User: The target is 5-carboxymethyl-2-hydroxymuconate isomerase from an unclassified Marinomonas.

Target sequence: MPHCIIEYASALKGQIEIETLMDKVTEGCLKSALFELKDIKTRAISYDYYQSAGQTDNADFIHIEVKLLAGRNMLQRKLLSKSILDSVLVLPLAKVSVTVEINDLDTECYAKQILN

Starting nanobody, numbered sequentially along the chain: QVQLVESGGGLVQAGGSLRLSCAASGITFSSVSMAWYRQDPGKQRALVARIGRFGAIRYDDSVKGRFTISRDNAKNTVHLQMNSLKPEDTAVYYCNALPSNTYERYWGQGTQVTVSS

Predicted complex (target, then binder):
């Protein structure tokens, strides 16, 4: 487990392939050495309406939330966010804010079942 | 040198099926997203289907449910299974590779698909 949830400005659809952005987020998770590939869940949703405090030219964004089970220390979580950010910044992005957020889940409240 | 070689195109009657294949060489296949594009005369190439390094798939709405993209990393190939073909599917189909680290697109020479009514 982690769940990697990507929110992005719909204007970016003309700049990059979203599948490549998802690949870079997954790659960043792998480079952190915290997860197995088979456990990483990545998905994305675009927003048509967004703003940033009167700065329309700098309003474009990519925000990445990583939800994971608790138990990693601060250094591991810092390295995770950095690894994801560095992997995404390889892409030819311009005039976009990229942010990564690491959120622990309550492990005792997490339930999972794979249906075949 | 990166090479993408398409095969499997041809002439088929409406309602029929074709399977396009693309063999890639000179590239680390596991590091690239692969796609099929089509080109109509006088138009820009348009995405038909894309498959990411880790299995994310996108289809153009006009082919969703009829076409299936897949990749075989062991054989360095990407495939497009084209079912329920329509005359509107007639085009030159191109294989595309996009390495995420260079973001430099590579193209095959194209294969003609012709669907007769």
């Amino acid at each position: 487990m982690p769940h990697c949830i990507i929110e992005y400005a719909s204007a970016l659809k003309g700049q990059i392939e979203i599948e490549t952005l998802m690949d870079k987020v997954t790659e960043g998770c792998l480079k952190s050495a915290l997860f197995e590939l088979k456990d990483i869940k990545t998905r994305a949703i675009s927003y048509d309406y967004y703003q940033s405090a009167g700065q329309t030219d700098n309003a474009d964004f990519i925000h990445i939330e990583v939800k994971l089970l608790a138990g990693r220390n601060m250094l591991q979580r810092k390295l995770l966010s950095k690894s994801i950010l560095d992997s995404v910044l390889v892409l030819p992005l311009a005039k976009v804010s990229v942010t990564v957020e690491i959120n622990d889940l309550d492990t005792e409240c997490y339930a999972k079942q794979i249906l075949n | 040198q990166v090479q993408l070689v398409e095969s499997g195109g041809g002439l088929v009657q409406a309602g029929g099926s074709l399977r396009l294949s693309c063999a890639a060489s000179g590239i680390t296949f596991s590091s690239v997203s692969m796609a099929w594009y089509r080109q109509d005369p006088g138009k820009q190439r348009a995405l038909v289907a894309r498959i990411g390094r880790f299995g994310a798939i996108r289809y153009d709405d006009s082919v969703k449910g009829r076409f299936t993209i897949s990749r075989d990393n062991a054989k360095n190939t990407v495939h497009l299974q084209m079912n329920s073909l329509k005359p509107e599917d007639t085009a030159v189909y191109y294989c595309n590779a996009l390495p995420s680290n260079t973001y430099e697109r590579y193209w095959g020479q194209g294969t003609q698909v012709t669907v007769s009514s």

Expert: All structures and binding outcomes here are computed predictions, not measurements.

User: Should the binder substitutions G52S and S100E be avoided?

Expert: As a pair, yes; predicted binding drops sharply. The binder's Gly52 in CDR2 grazes target Asp23, while Ser100 in CDR3 brushes target Thr20, Lys24, Glu27, Val90 and Leu91. The variant has no reliable pose, so the starting design remains the reference.

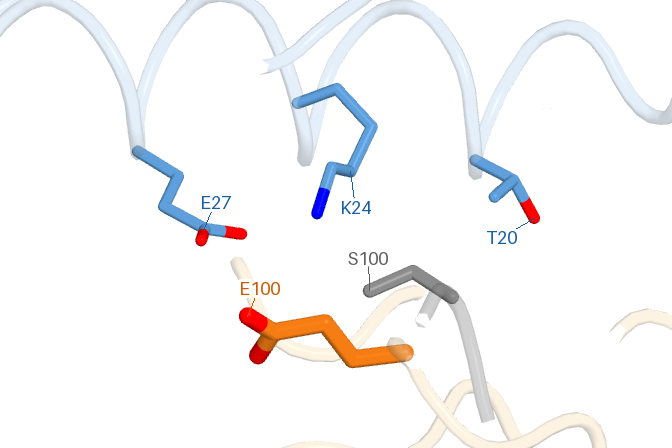
S100E overlaid on the reference pose near Thr20, Lys24 and Glu27, with the old side chain gray, the new one orange and target residues blue. Dashes in these pictures mark polar contacts in a single prediction; the text follows the consensus of the predictions, so the two can differ.

User: True or false: R53Y, F54L and R58H together would favor binding.

Expert: False; predicted binding weakens. In CDR2, Tyr53 replaces a salt bridge to target Glu27 with a hydrogen bond. Leu54 loses phenylalanine's contacts with target Asp23, Leu30 and Leu37, and His58 gives up salt bridges to Glu17 and Glu19. Any of these losses could matter.

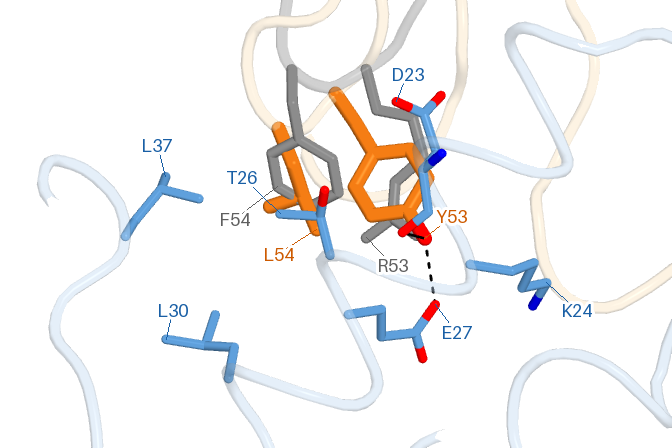
F54L and R53Y near target Asp23, Glu27, Leu30 and Leu37.

User: Is G52S alone likely to hurt the interaction?

Expert: Here, yes; modelled binding falls. Ser52 finds no lasting partner, binder Arg50 shifts from target Glu17 to Glu19, and Arg53 loses its backbone hydrogen bond to Asp23. The added side chain seems to unsettle its neighbors.

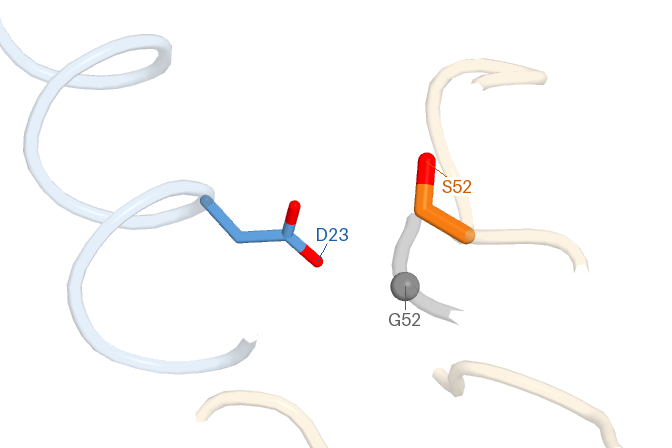
G52S beside target Asp23.

User: Should R53H be avoided?

Expert: Yes, predicted binding drops steeply. Arg53 rests against target Asp23 and pairs with Glu27, although it sits near the similarly charged Lys24. Histidine yields no dependable pose, leaving the cause unclear.

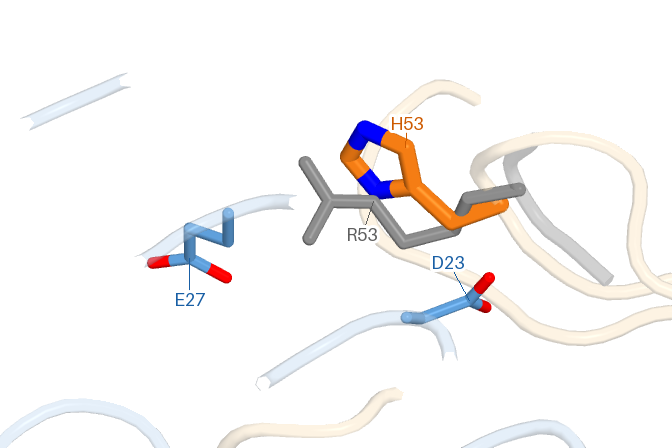
R53H near target Asp23 and Glu27.

User: True or false: V32Y with S100E would favor binding.

Expert: False; the pair is predicted to strongly disfavor it. Val32 in CDR1 has no stable target contact, and Ser100 only light ones. With the pose uncertain, neither larger side chain can be singled out.

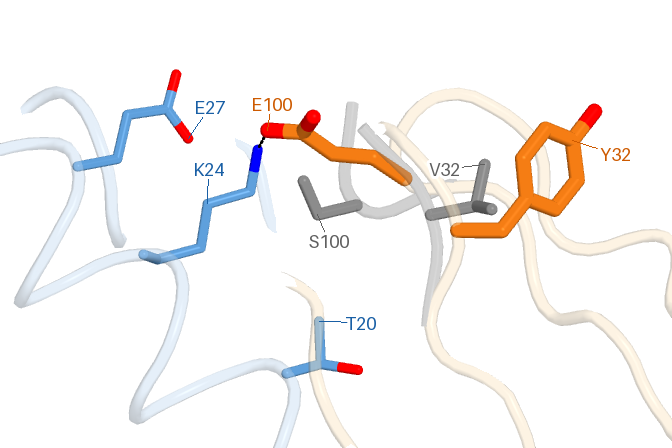
S100E and V32Y, with target Thr20, Lys24 and Glu27.

User: Are R53V, S100E and R105Y likely to hurt?

Expert: Yes, badly, by prediction. They remove the arginines that pair with target Glu27 and Glu17 and add an acid facing an already acidic surface. No credible pose emerges to show which change matters.

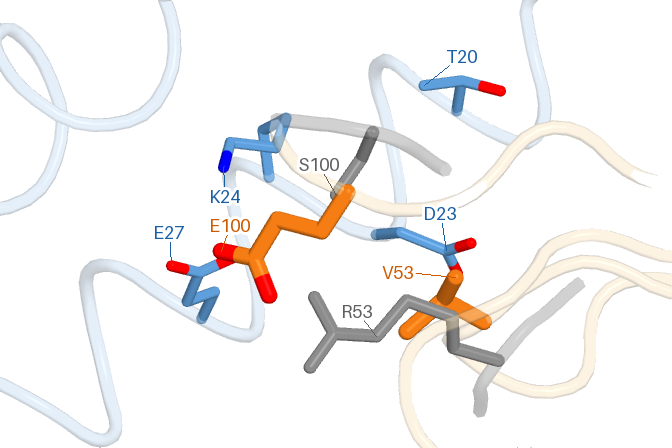
S100E and R53V overlaid on the reference pose near target Thr20, Asp23, Lys24 and Glu27.

User: Should S33H, N101D and R105K be avoided?

Expert: Together, yes; computed binding is far weaker. Binder Ser33 skims target Thr20 and Asp23, Asn101 hydrogen-bonds to Lys24, and Arg105 pairs with Glu17. Histidine might crowd the interface, but no trustworthy pose supports that guess.

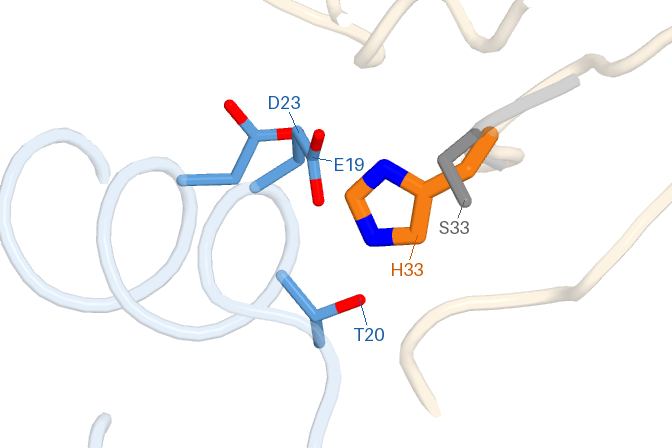
S33H near target Glu19, Thr20 and Asp23.

User: True or false: S31L, R53V and R105Y would favor binding.

Expert: True; predicted binding improves, and this becomes the reference. Val53 keeps the backbone hydrogen bond to target Asp23, giving up the Glu27 salt bridge but removing the positive charge near Lys24. Binder Phe54 now touches Glu27, and Tyr105 hydrogen-bonds to Glu17. Leu31, like the serine before it, stays off the target. Credit cannot be divided, but those arginines are evidently replaceable.

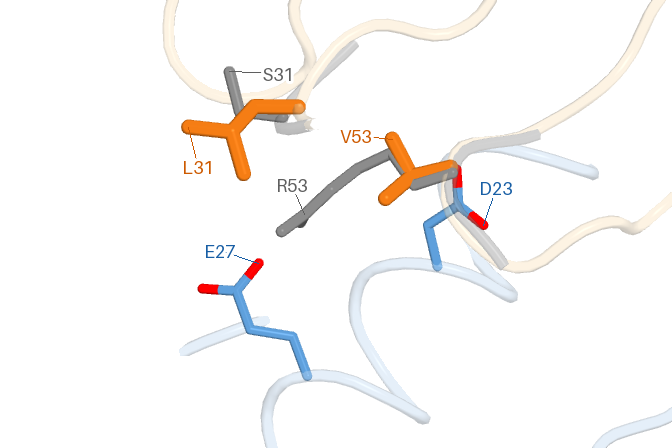
R53V and S31L, with target Asp23 and Glu27.

User: Are R50Y and A56H likely to hurt?

Expert: Yes, the predicted loss is large, and the pose becomes unreliable. In CDR2, Arg50 forms a salt bridge with target Glu17 and touches Glu19, while Ala56 lies against Glu19 and Met22. Lost charge or added bulk could be responsible.

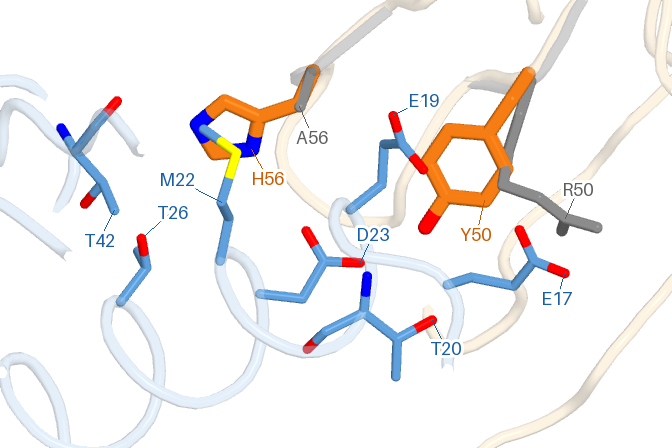
R50Y and A56H overlaid on the reference pose near target Glu17, Glu19 and Met22.

User: Should G52T be avoided?

Expert: Yes, modelled binding falls a long way. Thr52 gains a hydrogen bond to target Asp23 and touches Glu19. However, binder Val53 loses its packing against Asp23, Ala56 leaves Met22, and Arg58 loses its Glu17 salt bridge. The branched side chain may displace the loop.

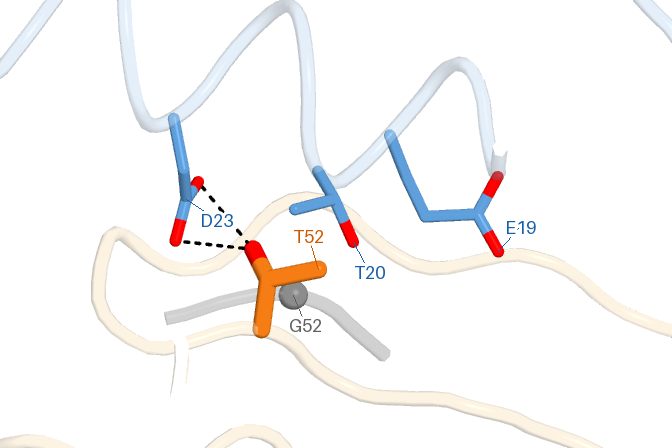
G52T near target Glu19, Thr20 and Asp23.

User: True or false: R50M with L98I would favor binding.

Expert: False; predicted binding is much weaker, with no settled pose. Arg50 and CDR3's Leu98 both contact target Glu17. Methionine cannot form arginine's salt bridge, a plausible cause, though isoleucine's branching may contribute.

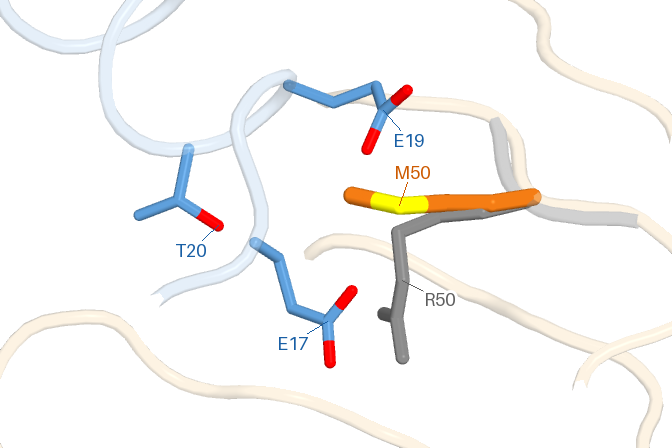
R50M overlaid on the reference pose near target Glu17, Glu19 and Thr20.

User: Are V53P and S100G likely to hurt?

Expert: Yes, severely, in the prediction. Proline lacks a backbone NH and could disrupt Val53's hydrogen bond to target Asp23, while glycine may loosen CDR3 near Thr20 and Lys24. Both explanations are tentative without a reliable pose.

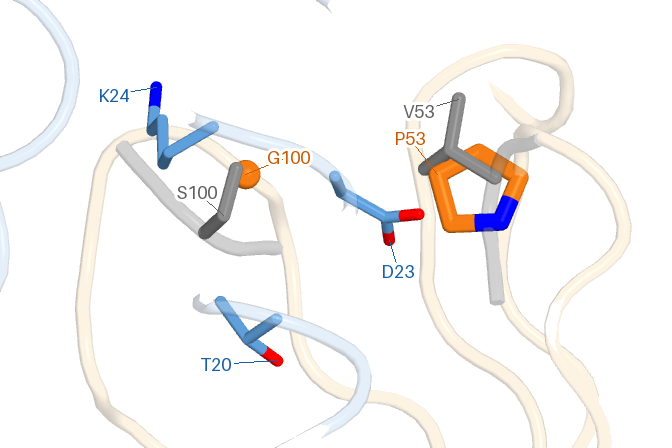
S100G and V53P overlaid on the reference pose near target Thr20, Asp23 and Lys24.

User: Should F54S, S100T and Y103M be avoided?

Expert: As a set, yes; predicted binding plunges and no firm pose remains. Phe54 covers the target helix around Thr26, Leu30 and Leu37. Tyr103 nestles against target Ile16, Thr20, Leu91 and Pro92 and hydrogen-bonds to Glu17's backbone. Losing these rings probably matters more than altering the lightly engaged Ser100.

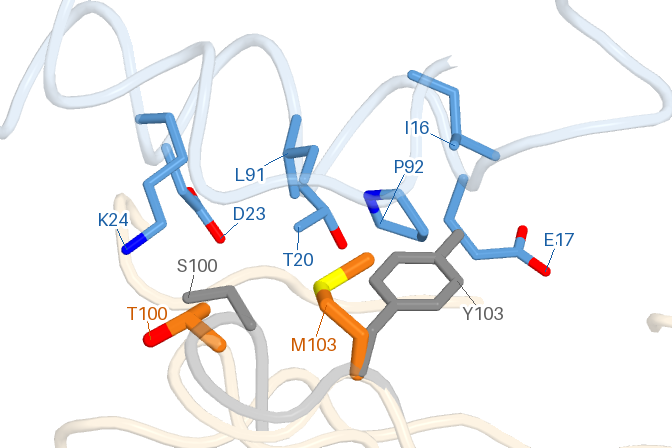
Y103M and S100T overlaid on the reference pose near target Ile16, Thr20, Leu91 and Pro92.

User: True or false: G52S would favor binding in the current reference.

Expert: True; predicted binding rises, making this the new reference. Where glycine only grazed target Asp23, Ser52 hydrogen-bonds to it and touches Glu19. Binder Ala56 leaves Met22, but the salt bridges survive. This substitution hurt in the third round, so the intervening changes, perhaps neighboring Val53, appear to accommodate it.

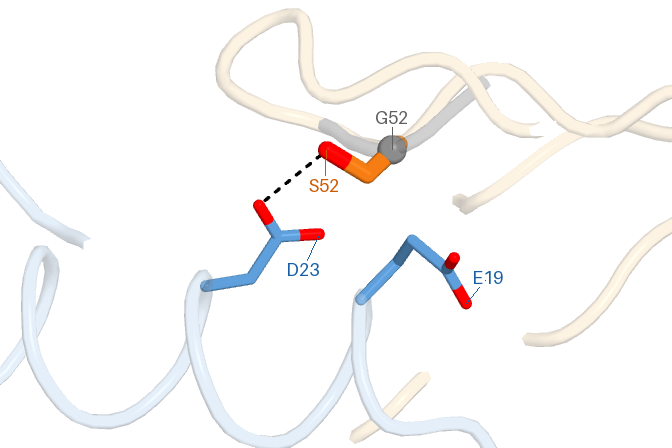
G52S near target Glu19 and Asp23.

User: Is S100E alone likely to hurt?

Expert: Yes, predicted binding suffers greatly, and the pose is uncertain. Glutamate replaces a small residue close to target Thr20, Lys24 and Glu27. With the loop as it stands, its size or charge may fit poorly.

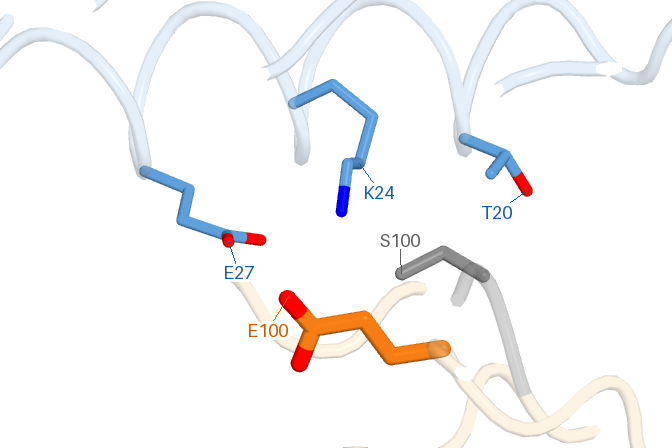
S100E overlaid on the reference pose near target Thr20, Lys24 and Glu27.

User: Should P99D with S100E be avoided?

Expert: No, the pair boosts predicted binding and becomes the reference. Glu100 goes beyond serine's light contacts, hydrogen-bonding to target Thr20 and making a backbone hydrogen bond with Lys24, despite lying against the negative Asp23. Binder Val53 loses its packing there. Position 99 has no steady target contact either way, yet P99D alone separates this round from the previous one. Replacing proline may let CDR3 seat the glutamate.

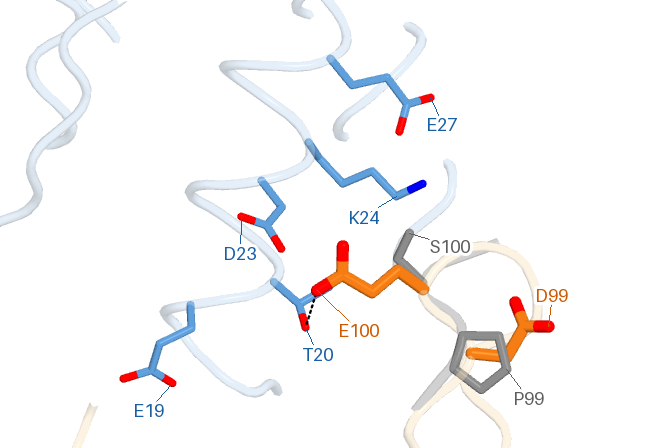
S100E and P99D near target Thr20, Asp23 and Lys24.

User: True or false: F54Q would favor binding.

Expert: False; computed binding drops heavily, leaving no convincing pose. Phe54 spreads across target Asp23, Thr26, Glu27, Leu30 and Leu37. Polar glutamine is probably a poor match for those leucines, consistent with the losses in variants carrying smaller residues here.

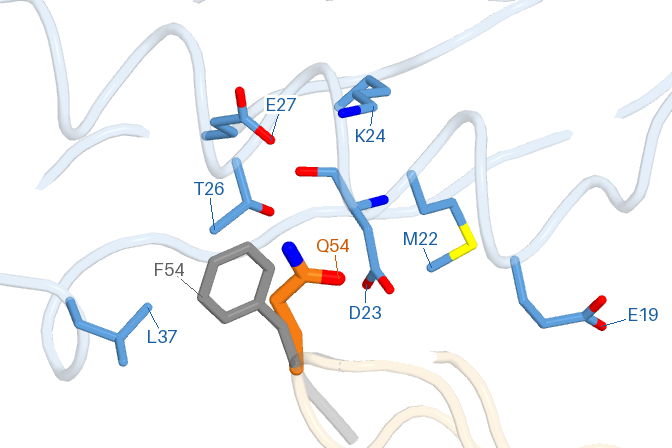
F54Q overlaid on the reference pose near target Asp23, Thr26, Glu27 and Leu37.

User: Are E100S and Y105D likely to hurt?

Expert: Yes, a large loss is predicted. Serine gives up glutamate's reach toward target Thr20, and aspartate puts a negative charge where Tyr105 hydrogen-bonds to Glu17. Repulsion is plausible, but the pose is too uncertain to tell.

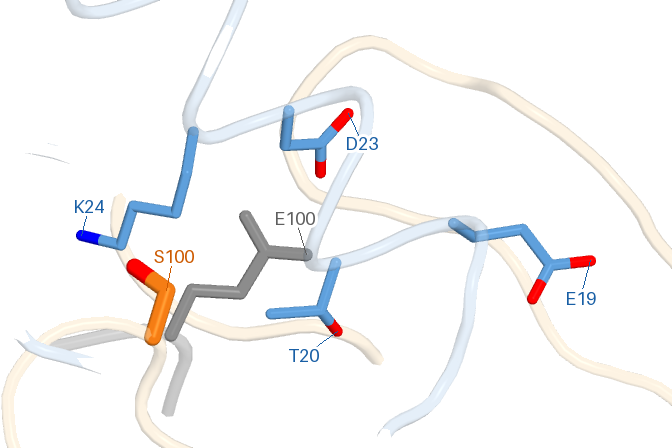
E100S near target Thr20, Asp23 and Lys24.

User: Should E100G be avoided?

Expert: Yes, predicted binding drops markedly. Gly100 loses the hydrogen bonds to target Thr20 and Lys24 and merely skims the surface, while binder Tyr103 loses contact with Thr20. Alongside Asp99, glutamate seems to help hold CDR3 in place.

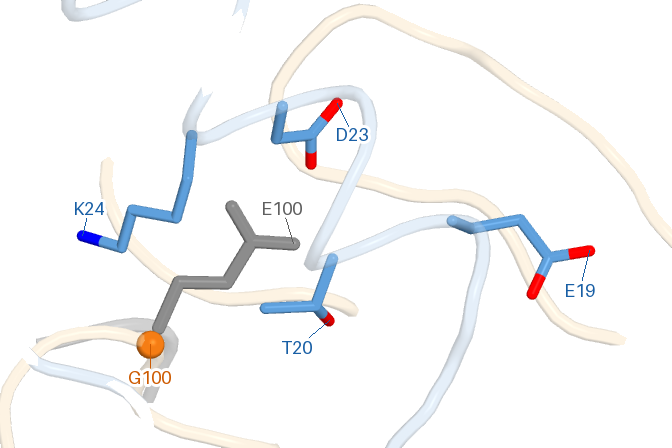
E100G near target Thr20, Asp23 and Lys24.

User: Which design is best overall?

Expert: The current reference, which carries S31L, G52S, R53V, P99D, S100E and R105Y. It is predicted to bind far better than the start, with a confidently modelled interface.

Final sequence: QVQLVESGGGLVQAGGSLRLSCAASGITFSLVSMAWYRQDPGKQRALVARISVFGAIRYDDSVKGRFTISRDNAKNTVHLQMNSLKPEDTAVYYCNALDENTYEYYWGQGTQVTVSS

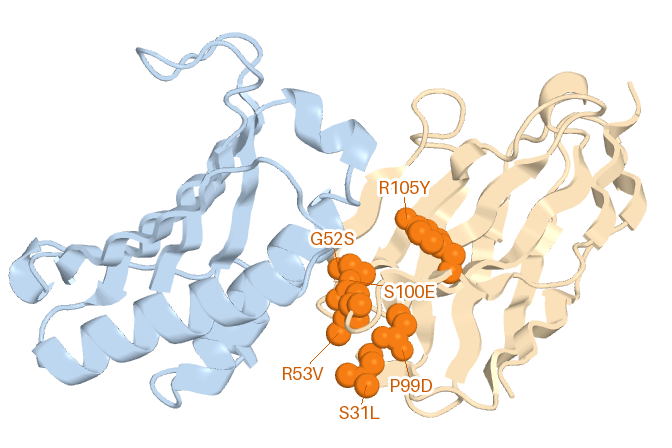
The final complex, with the target pale blue, the binder pale orange and substituted side chains as orange spheres.

User: What does this target want from a binder?

Expert: The predictions favor arginines at binder positions 50 and 58 facing target Glu17 and Glu19, with aromatic rings on the hydrophobic patches: Phe54 against Leu30 and Leu37, and Tyr103 against Ile16, Leu91 and Pro92. Phe54 has the most direct support, since the others were changed only in combinations.

Hydrogen bonds complete the modelled interface. Binder Ser52 and the backbone at 53 and 54 engage target Asp23, Glu100 reaches Thr20, Asn101 meets Lys24, and Tyr105 meets Glu17. Context matters: Ser52 helps only after the set including Val53, and Glu100 only alongside Asp99.

The predictions disfavor threonine at 52, histidine at 53, glutamine at 54 and glycine at 100, as well as combinations that strip away the aromatic rings or the arginines at 50 and 58.